User: What is the target, and where does the binder sit on it?

Model: It is an (S)-ureidoglycine aminohydrolase cupin domain-containing protein from Actinomycetes, possibly just one domain of it. The binder is a nanobody, modelled against a surface of strands, loops and a short helix that carries many acidic side chains. All the structures here are computed, and every verdict on binding comes from a prediction about the interface, not a measurement.

User: These are the sequences, each numbered sequentially along its chain, without antibody numbering.

Target: MSELAAGQGVDASDVALQHTAVEDWQRVTGDPTTASAPLGSLGELEIGLWEMSGGTMRDVEADEFFVVLTGAGVIDFDDPGLPPLQIGPGSVVRLADGMHTTWTITDGPLRKLYLT

Starting nanobody: EVQLVESGGGLVQPGGSLRLSCAASGRTISEYSMAWFRQAPGQEREFVAGITRSGGRILYADSVRGRFTNSRDNSKNTLYLQMNSLRAEDTAVYYCAAGGGPGIRQLKSLRLYYYWGQGTLVTVSS

Computed backbone of the complex, before any changes:
């Protein structure tokens, strides 16, 4: 998919994404898959889409904001000071570089728009 | 899962050139952001050059910009670093890494790379 030029738009739910299996170290339960594609850049920020199918995966996060577009689930954090975070459409979340997380997608696939 | 093997290091005079290769086996390297890092004795590992998985955007460290060229050949599943105008300060073990976040700013973040090669030594001797 081409990145959006000035004046162009897309319905984020209509963008086709190609899923691949998560890395072996990422798999916790099920056979989750992920997909991503950029939509464009604003300065050094990349804006794009990420999607996860149902299941549970581990991840190491980039410095980002995201908003959930569709789907629902929970983010657990390895940091014991951070309680689990319930997410669904409209959730806006801040993640910091190097955070270790576990994503459980209960109403999948979950699609998010990210800025990183 | 991916294995990365660097090659092409060696001893070279200042002003010379070397081409490093990072051959990958397992998954296709187009699925990852890829980068070169280097580590000189007594120093921390530092970013040299990276390429995003999406769109193939390339970032260089300021110290190598204009001298080094990073490229990817998906058909050979190989990342290359062409190093020209080499200086004594470029002496280091060079590491290939795969993983990373999707954005160009994330290419510098060591923590986001989950597959690493064993490194190849480059010595620039005056």
């Amino acid at each position: 998919m081409s990145e959006l030029a000035a004046g162009q738009g897309v319905d984020a739910s209509d963008v086709a994404l190609q899923h691949t299996a998560v890395e072996d170290w990422q798999r916790v339960t099920g056979d989750p898959t992920t997909a991503s594609a950029p939509l464009g850049s604003l300065g050094e920020l990349e804006i794009g889409l990420w999607e996860m199918s149902g299941g549970t995966m581990r991840d190491v996060e980039a410095d980002e904001f995201f908003v959930v577009l569709t789907g629902a689930g929970v983010i657990d954090f390895d940091d014991p000071g951070l309680p689990p975070l319930q997410i669904g459409p409209g959730s806006v979340v801040r993640l910091a570089d190097g955070m270790h997380t576990t994503w459980t997608i209960t109403d999948g696939p979950l699609r998010k728009l990210y800025l990183t | 899962e991916v294995q990365l093997v660097e090659s092409g290091g060696g001893l070279v005079q200042p002003g010379g050139s070397l081409r490093l290769s990072c051959a990958a086996s397992g998954r296709t390297i187009s699925e990852y952001s890829m980068a070169w890092f280097r580590q000189a004795p007594g120093q921390e590992r530092e970013f040299v050059a990276g390429i995003t998985r999406s769109g193939g955007r390339i970032l260089y460290a300021d110290s190598v910009r204009g001298r080094f060229t990073n490229s990817r050949d998906n058909s050979k599943n190989t990342l290359y670093l062409q190093m020209n105008s080499l200086r004594a300060e470029d002496t280091a073990v060079y590491y290939c890494a795969a993983g990373g976040g999707p954005g160009i700013r994330q290419l510098k973040s060591l923590r986001l790379y989950y597959y690493w090669g064993q490194g190849t030594l480059v010595t620039v001797s005056s």

Each trial is compared with the best design so far. How does Y114H, in the nanobody's CDR3, look for binding?

Model: Poor; predicted binding deteriorates. The nanobody's Y114 rests against the target's E23 and W25, and with histidine the complex cannot be placed reliably. The smaller, more polar ring may cover that tryptophan less well.

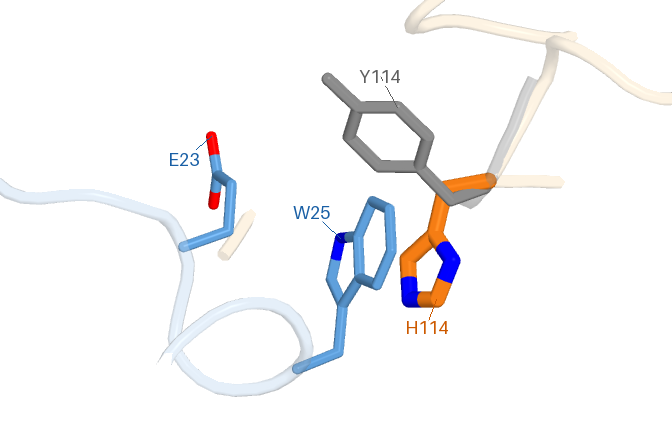
Y114H beside the target's E23 and W25, with the old side chain gray, the new one orange and target residues blue, as in all the close-ups. Only one of the repeated predictions is pictured each time, with dashes for its possible hydrogen bonds; some don't hold up in repeat predictions, and the text doesn't count them.

User: How is the thermodynamic favourability of binding affected by Y115M, next door?

Model: It is predicted to go down. The nanobody's Y115 both lies against the target's E23 and hydrogen-bonds to it. Methionine has no hydroxyl to offer a carboxylate, which may be why no dependable binding arrangement emerges.

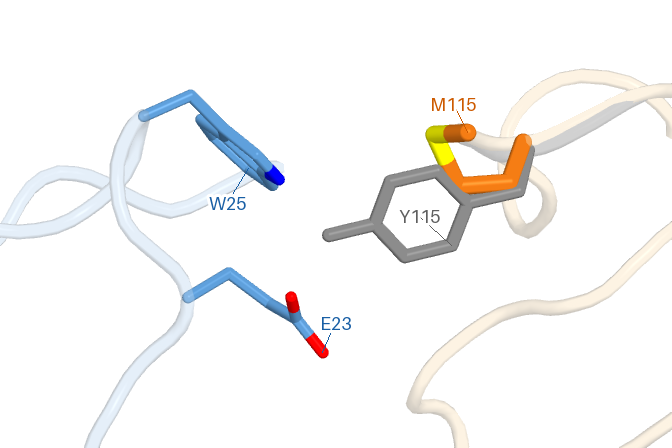
Y115M with the target's E23 and W25.

User: Assume Y115T were introduced. Is binding to the target predicted to drop?

Model: Yes, it is predicted to drop, and the nanobody's placement is again uncertain. Threonine has a hydroxyl, but holds it close to the backbone. Together with the methionine result, this suggests that the target's E23 needs both the reach and the polar tip of tyrosine.

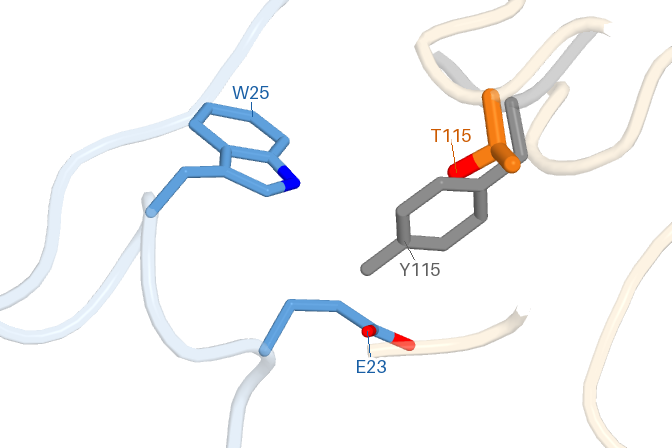
Y115T with the target's E23 and W25.

User: How does R105Y, also in CDR3, look?

Model: Unfavourable; binding is expected to weaken. The nanobody's R105 lies along the target's E44, while the tyrosine variant yields no trustworthy complex. Removing a positive charge beside an acidic loop is a plausible cause.

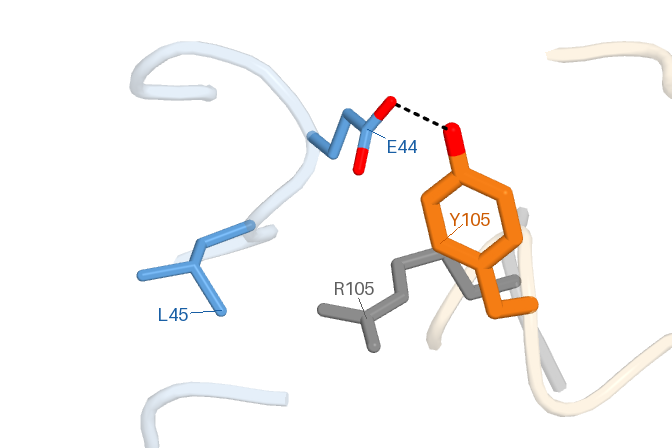
R105Y near the target's E44 and L45.

User: What does R27W, in CDR1, do to the favourability of binding?

Model: It goes down in the prediction. The nanobody's R27 hydrogen-bonds to the backbone of the target's A21 and V22, and presses against E23, forming a salt bridge with it. Tryptophan is uncharged and a much more limited hydrogen-bond donor, so it probably cannot stand in. How this variant docks is unresolved.

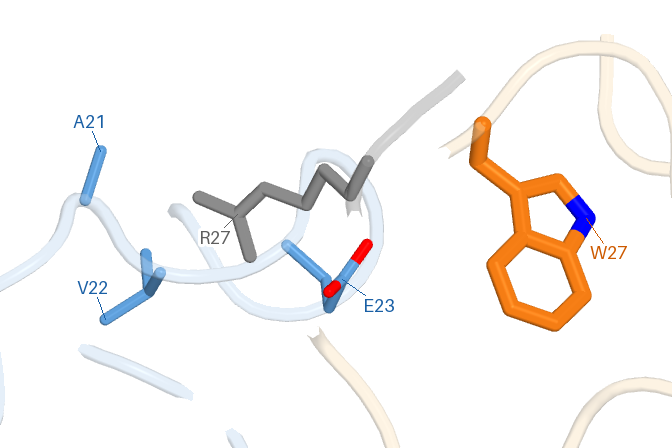
R27W beside the target's A21, V22 and E23.

User: Suppose R27I were introduced instead. Is binding predicted to drop?

Model: Yes, a drop is predicted, and there is no reliable model of the complex. Isoleucine's side chain can form neither the salt bridge to the target's E23 nor the hydrogen bonds to its backbone. Hydrophobic bulk, aromatic or aliphatic, seems a poor substitute for arginine here.

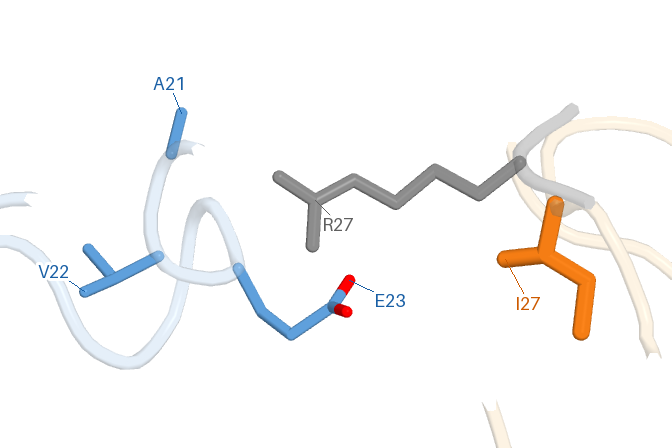
R27I beside the target's A21, V22 and E23.

User: How does Y114W look for binding?

Model: Promising; predicted binding improves. Tryptophan keeps the tyrosine's contacts with the target's E23 and W25, and its broader ring presumably covers them better. Elsewhere, the backbone of the nanobody's framework residue E1 gains a hydrogen bond to the target's E23, and the nanobody's P102 settles against the target's A62. The Y114W variant becomes the best design so far.

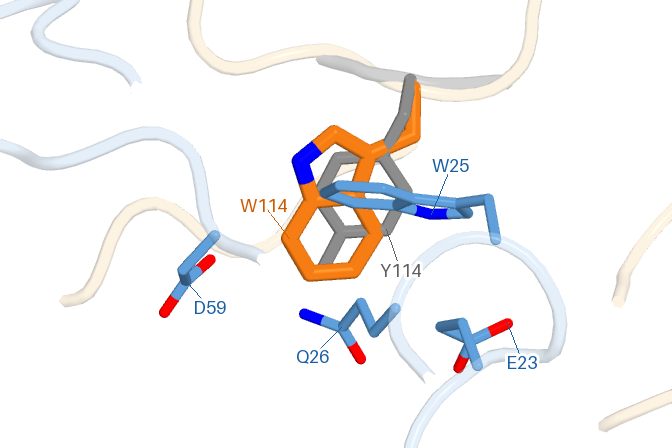
Y114W among the target's E23, W25, Q26 and D59.

User: With that carried forward, how is favourability affected by R105F?

Model: It is predicted to go down sharply. In this design the nanobody's R105 makes a salt bridge with the target's D63 as well as touching E44. With phenylalanine, no convincing bound structure appears. Both aromatic replacements fare worse than arginine, which points to the value of a flexible, positive side chain between these acids.

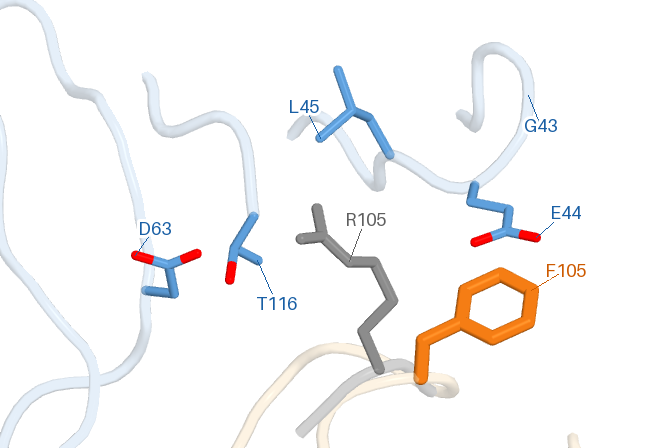
R105F with the target's E44, L45, D63 and T116.

User: Assume P102H were introduced in CDR3. Is binding predicted to drop?

Model: No, it is predicted to rise. Proline touches the target's A62, Y114 and T116, whereas histidine keeps only the target's Y114. The nanobody's S54, in CDR2, also regains a contact with the target's P38 that the starting design has. These contacts do not clearly explain the gain, though a ring against tyrosine or a freer backbone could contribute. The best design so far is now Y114W/P102H.

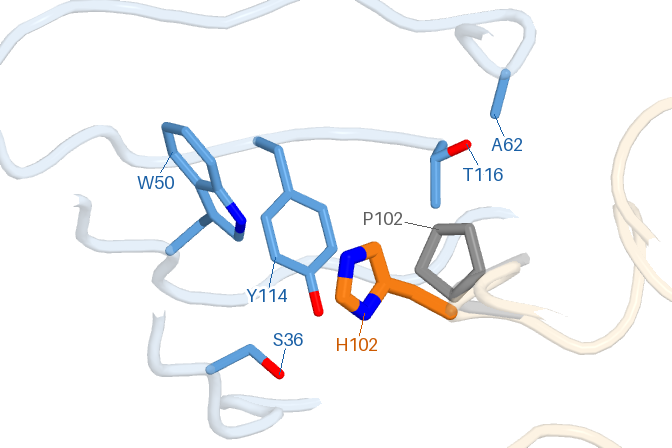
P102H among the target's S36, W50, A62, Y114 and T116.

User: How does Q106L, further along that loop, look?

Model: Very poor; modelled binding deteriorates greatly. The nanobody's Q106 sits against the target's A62 and hydrogen-bonds to T116. Leucine touches both but cannot make that bond. The nanobody also loses its S54 contact with the target's P38, its R57 hydrogen bond to the target's S41, and its R105 salt bridge to the target's D63. A branched hydrophobic group here may push the binder out of register.

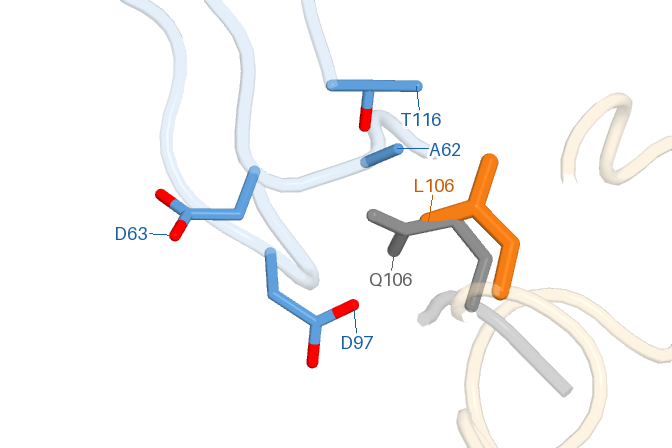
Q106L near the target's A62, D63, D97 and T116.

User: How is the favourability of binding affected by W114R?

Model: The prediction is a steep fall. The nanobody's W114 lies against the target's E23 and W25, and with arginine the binding mode becomes uncertain. Although acids are close by, the position appears to reward a broad aromatic face over charge: tryptophan beats tyrosine, while histidine and arginine each lose ground.

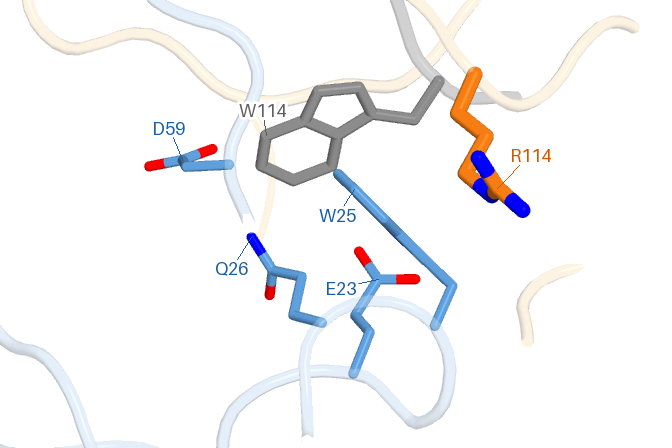
W114R among the target's E23, W25, Q26 and D59.

User: If Y32F were introduced in CDR1, is binding predicted to drop?

Model: Yes, it is predicted to drop a long way. The nanobody's Y32 hydrogen-bonds to the target's E23 and rests against it, but phenylalanine only grazes it. The nanobody's E1, R27 and S54 also lose, respectively, a hydrogen bond to the target's E23, one to its A21 backbone, and the contact with its P38. Since only a hydroxyl is removed, that group probably helps anchor the whole patch.

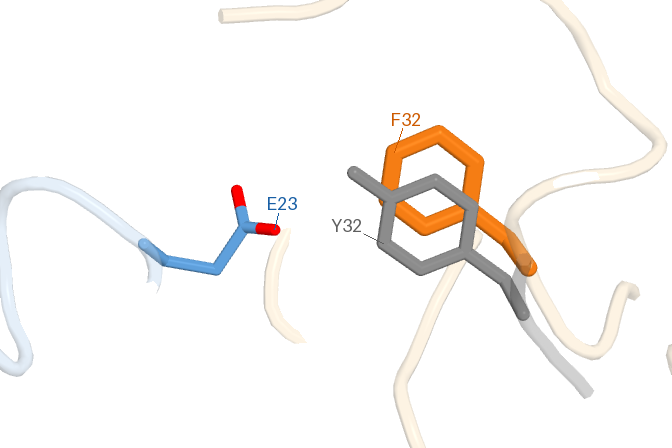
Y32F beside the target's E23.

User: How does Q106G look for binding?

Model: Favourable; binding is expected to improve. Glycine gives up the glutamine's contacts with the target's A62 and T116 and has no lasting contact of its own. Its neighbours gain, however: the backbone of the nanobody's G103 hydrogen-bonds to the target's E46, and the nanobody's I104 meets the target's E44. Given the leucine result, the likely reading is that room and flexibility here let CDR3 seat itself better. Y114W/P102H/Q106G is now the best design so far.

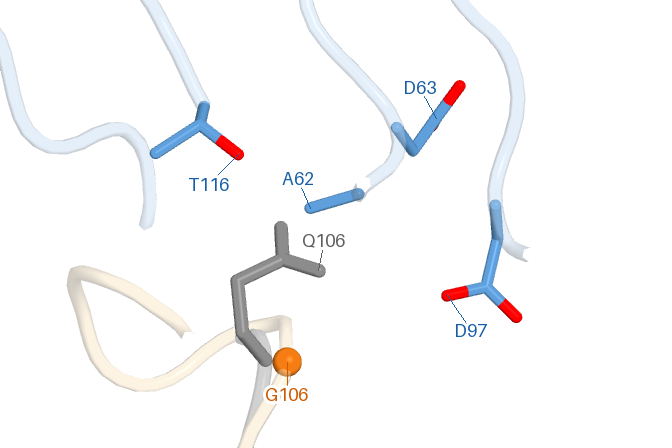
Q106G near the target's A62, D63, D97 and T116.

User: What happens to favourability with H102F?

Model: It is predicted to fall substantially. The nanobody's H102 leans on the target's Y114, whereas phenylalanine merely brushes the target's A62. The nanobody's R53 gains a hydrogen bond to the target's S36, and its L112 meets the target's D97. But its E1 loses hydrogen bonds to the target's E23 and D24, and its S54 leaves the target's P38. Aromaticity alone seems insufficient; histidine's smaller size or its polarity may matter.

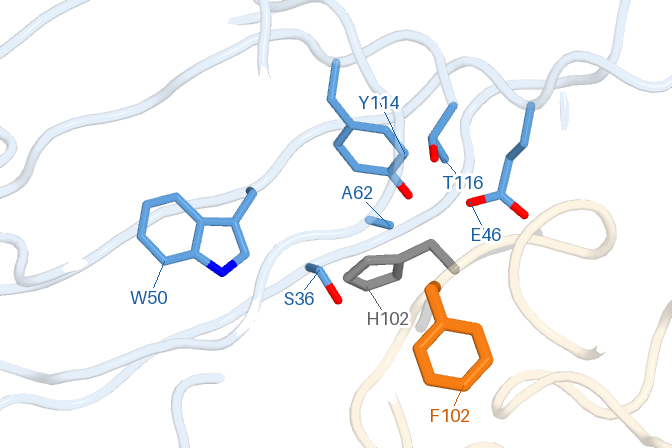
H102F among the target's S36, E46, W50, A62, Y114 and T116.

User: Assume G103L were introduced. Is binding predicted to drop?

Model: Yes, a large drop is predicted, with no credible placement of the nanobody. Its G103 hydrogen-bonds to the target's E46 through the backbone. Leucine could crowd that close approach, or disfavour a loop shape that glycine adopts easily.

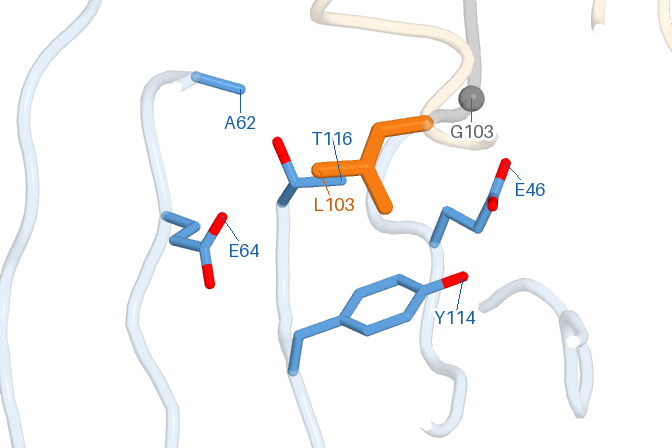
G103L with the target's E46, A62, E64, Y114 and T116.

User: How does I104D look?

Model: Very unpromising; computed binding deteriorates markedly. The nanobody's I104 rests on the target's E44. With aspartate the nanobody shifts, and the new residue makes only glancing contact with the target's P38. The nanobody's R105 ends up against the target's Y114 and near the like-charged K112. Its E1 loses the hydrogen bond to the target's E23, and its R27 loses both packing on that residue and the bond to the target's A21. Repulsion from the target's E44 and E46 may drive the move.

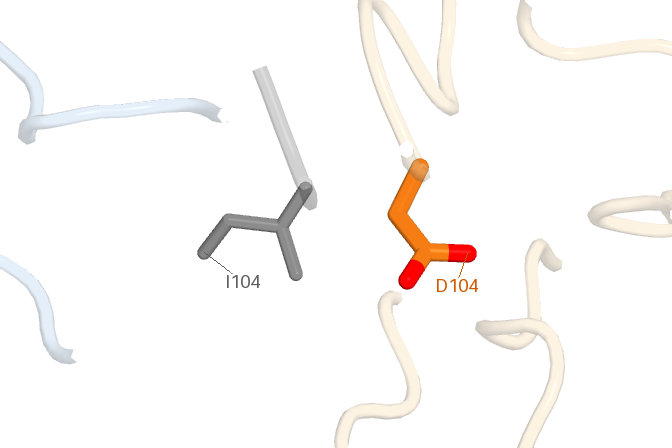
I104D, with the old binder laid onto the new pose and no target residue close enough to be drawn.

User: How is favourability affected by R27I in the present design?

Model: It is predicted to go down a great deal. Arginine's salt bridge and packing with the target's E23 disappear, as does its hydrogen bond to the A21 backbone, and isoleucine makes no persistent contact. The nanobody's E1 also loses hydrogen bonds to the target's E23 and D24. The gains from CDR3 apparently do not make this arginine dispensable.

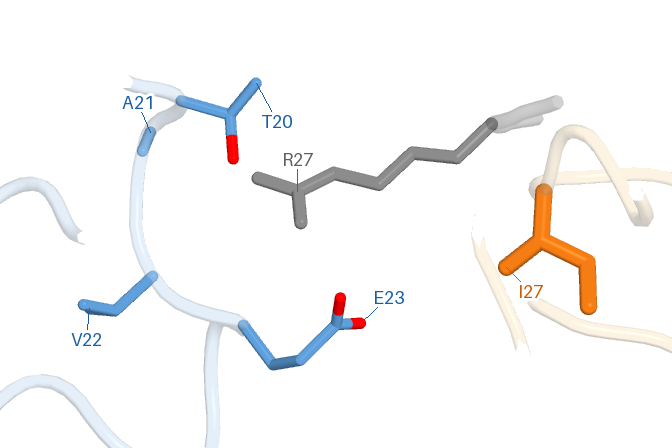
R27I beside the target's T20, A21, V22 and E23.

User: Which design is best overall?

Model: Y114W/P102H/Q106G, with every change in CDR3. It is predicted to bind far better than the starting nanobody, although confidence in its modelled interface is only moderate.

Final nanobody: EVQLVESGGGLVQPGGSLRLSCAASGRTISEYSMAWFRQAPGQEREFVAGITRSGGRILYADSVRGRFTNSRDNSKNTLYLQMNSLRAEDTAVYYCAAGGGHGIRGLKSLRLYWYWGQGTLVTVSS

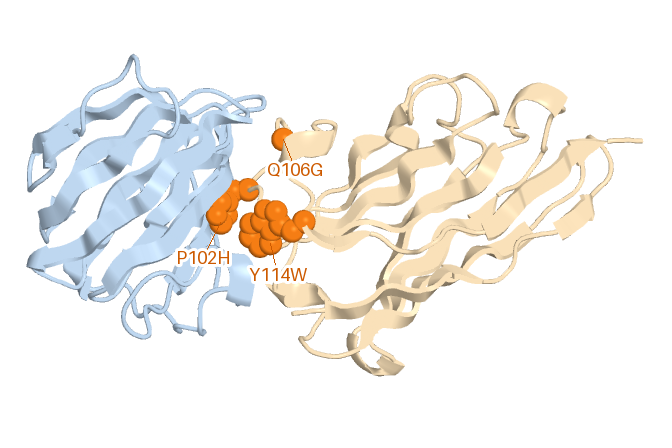
The whole final complex, with the target pale blue, the nanobody pale orange and the side chains that differ from the start as orange spheres.

User: So what does this target want from a binder?

Model: The predictions favour surrounding the target's E23 with hydrogen-bond donors and positive charge: arginine at nanobody position 27 and tyrosines at 32 and 115. Beside them, a broad aromatic ring at 114, best of all tryptophan, covers the target's W25.

In the middle of CDR3 they favour histidine at 102 against the target's Y114, glycines at 103 and 106, isoleucine at 104 against the target's E44, and arginine at 105 reaching the target's D63. The final model also pairs the nanobody's R57 with the target's E3 and E46, its S109 and R111 with the target's D97, and its L112 with the target's V60 and A62, though no trial tests those positions.

The predictions argue against stripping the nanobody of the charges and hydroxyls that meet the target's acids, or adding an acid at 104. They also disfavour histidine or arginine at 114, phenylalanine at 102, and leucine at 103 or 106, where the loop seems to need room.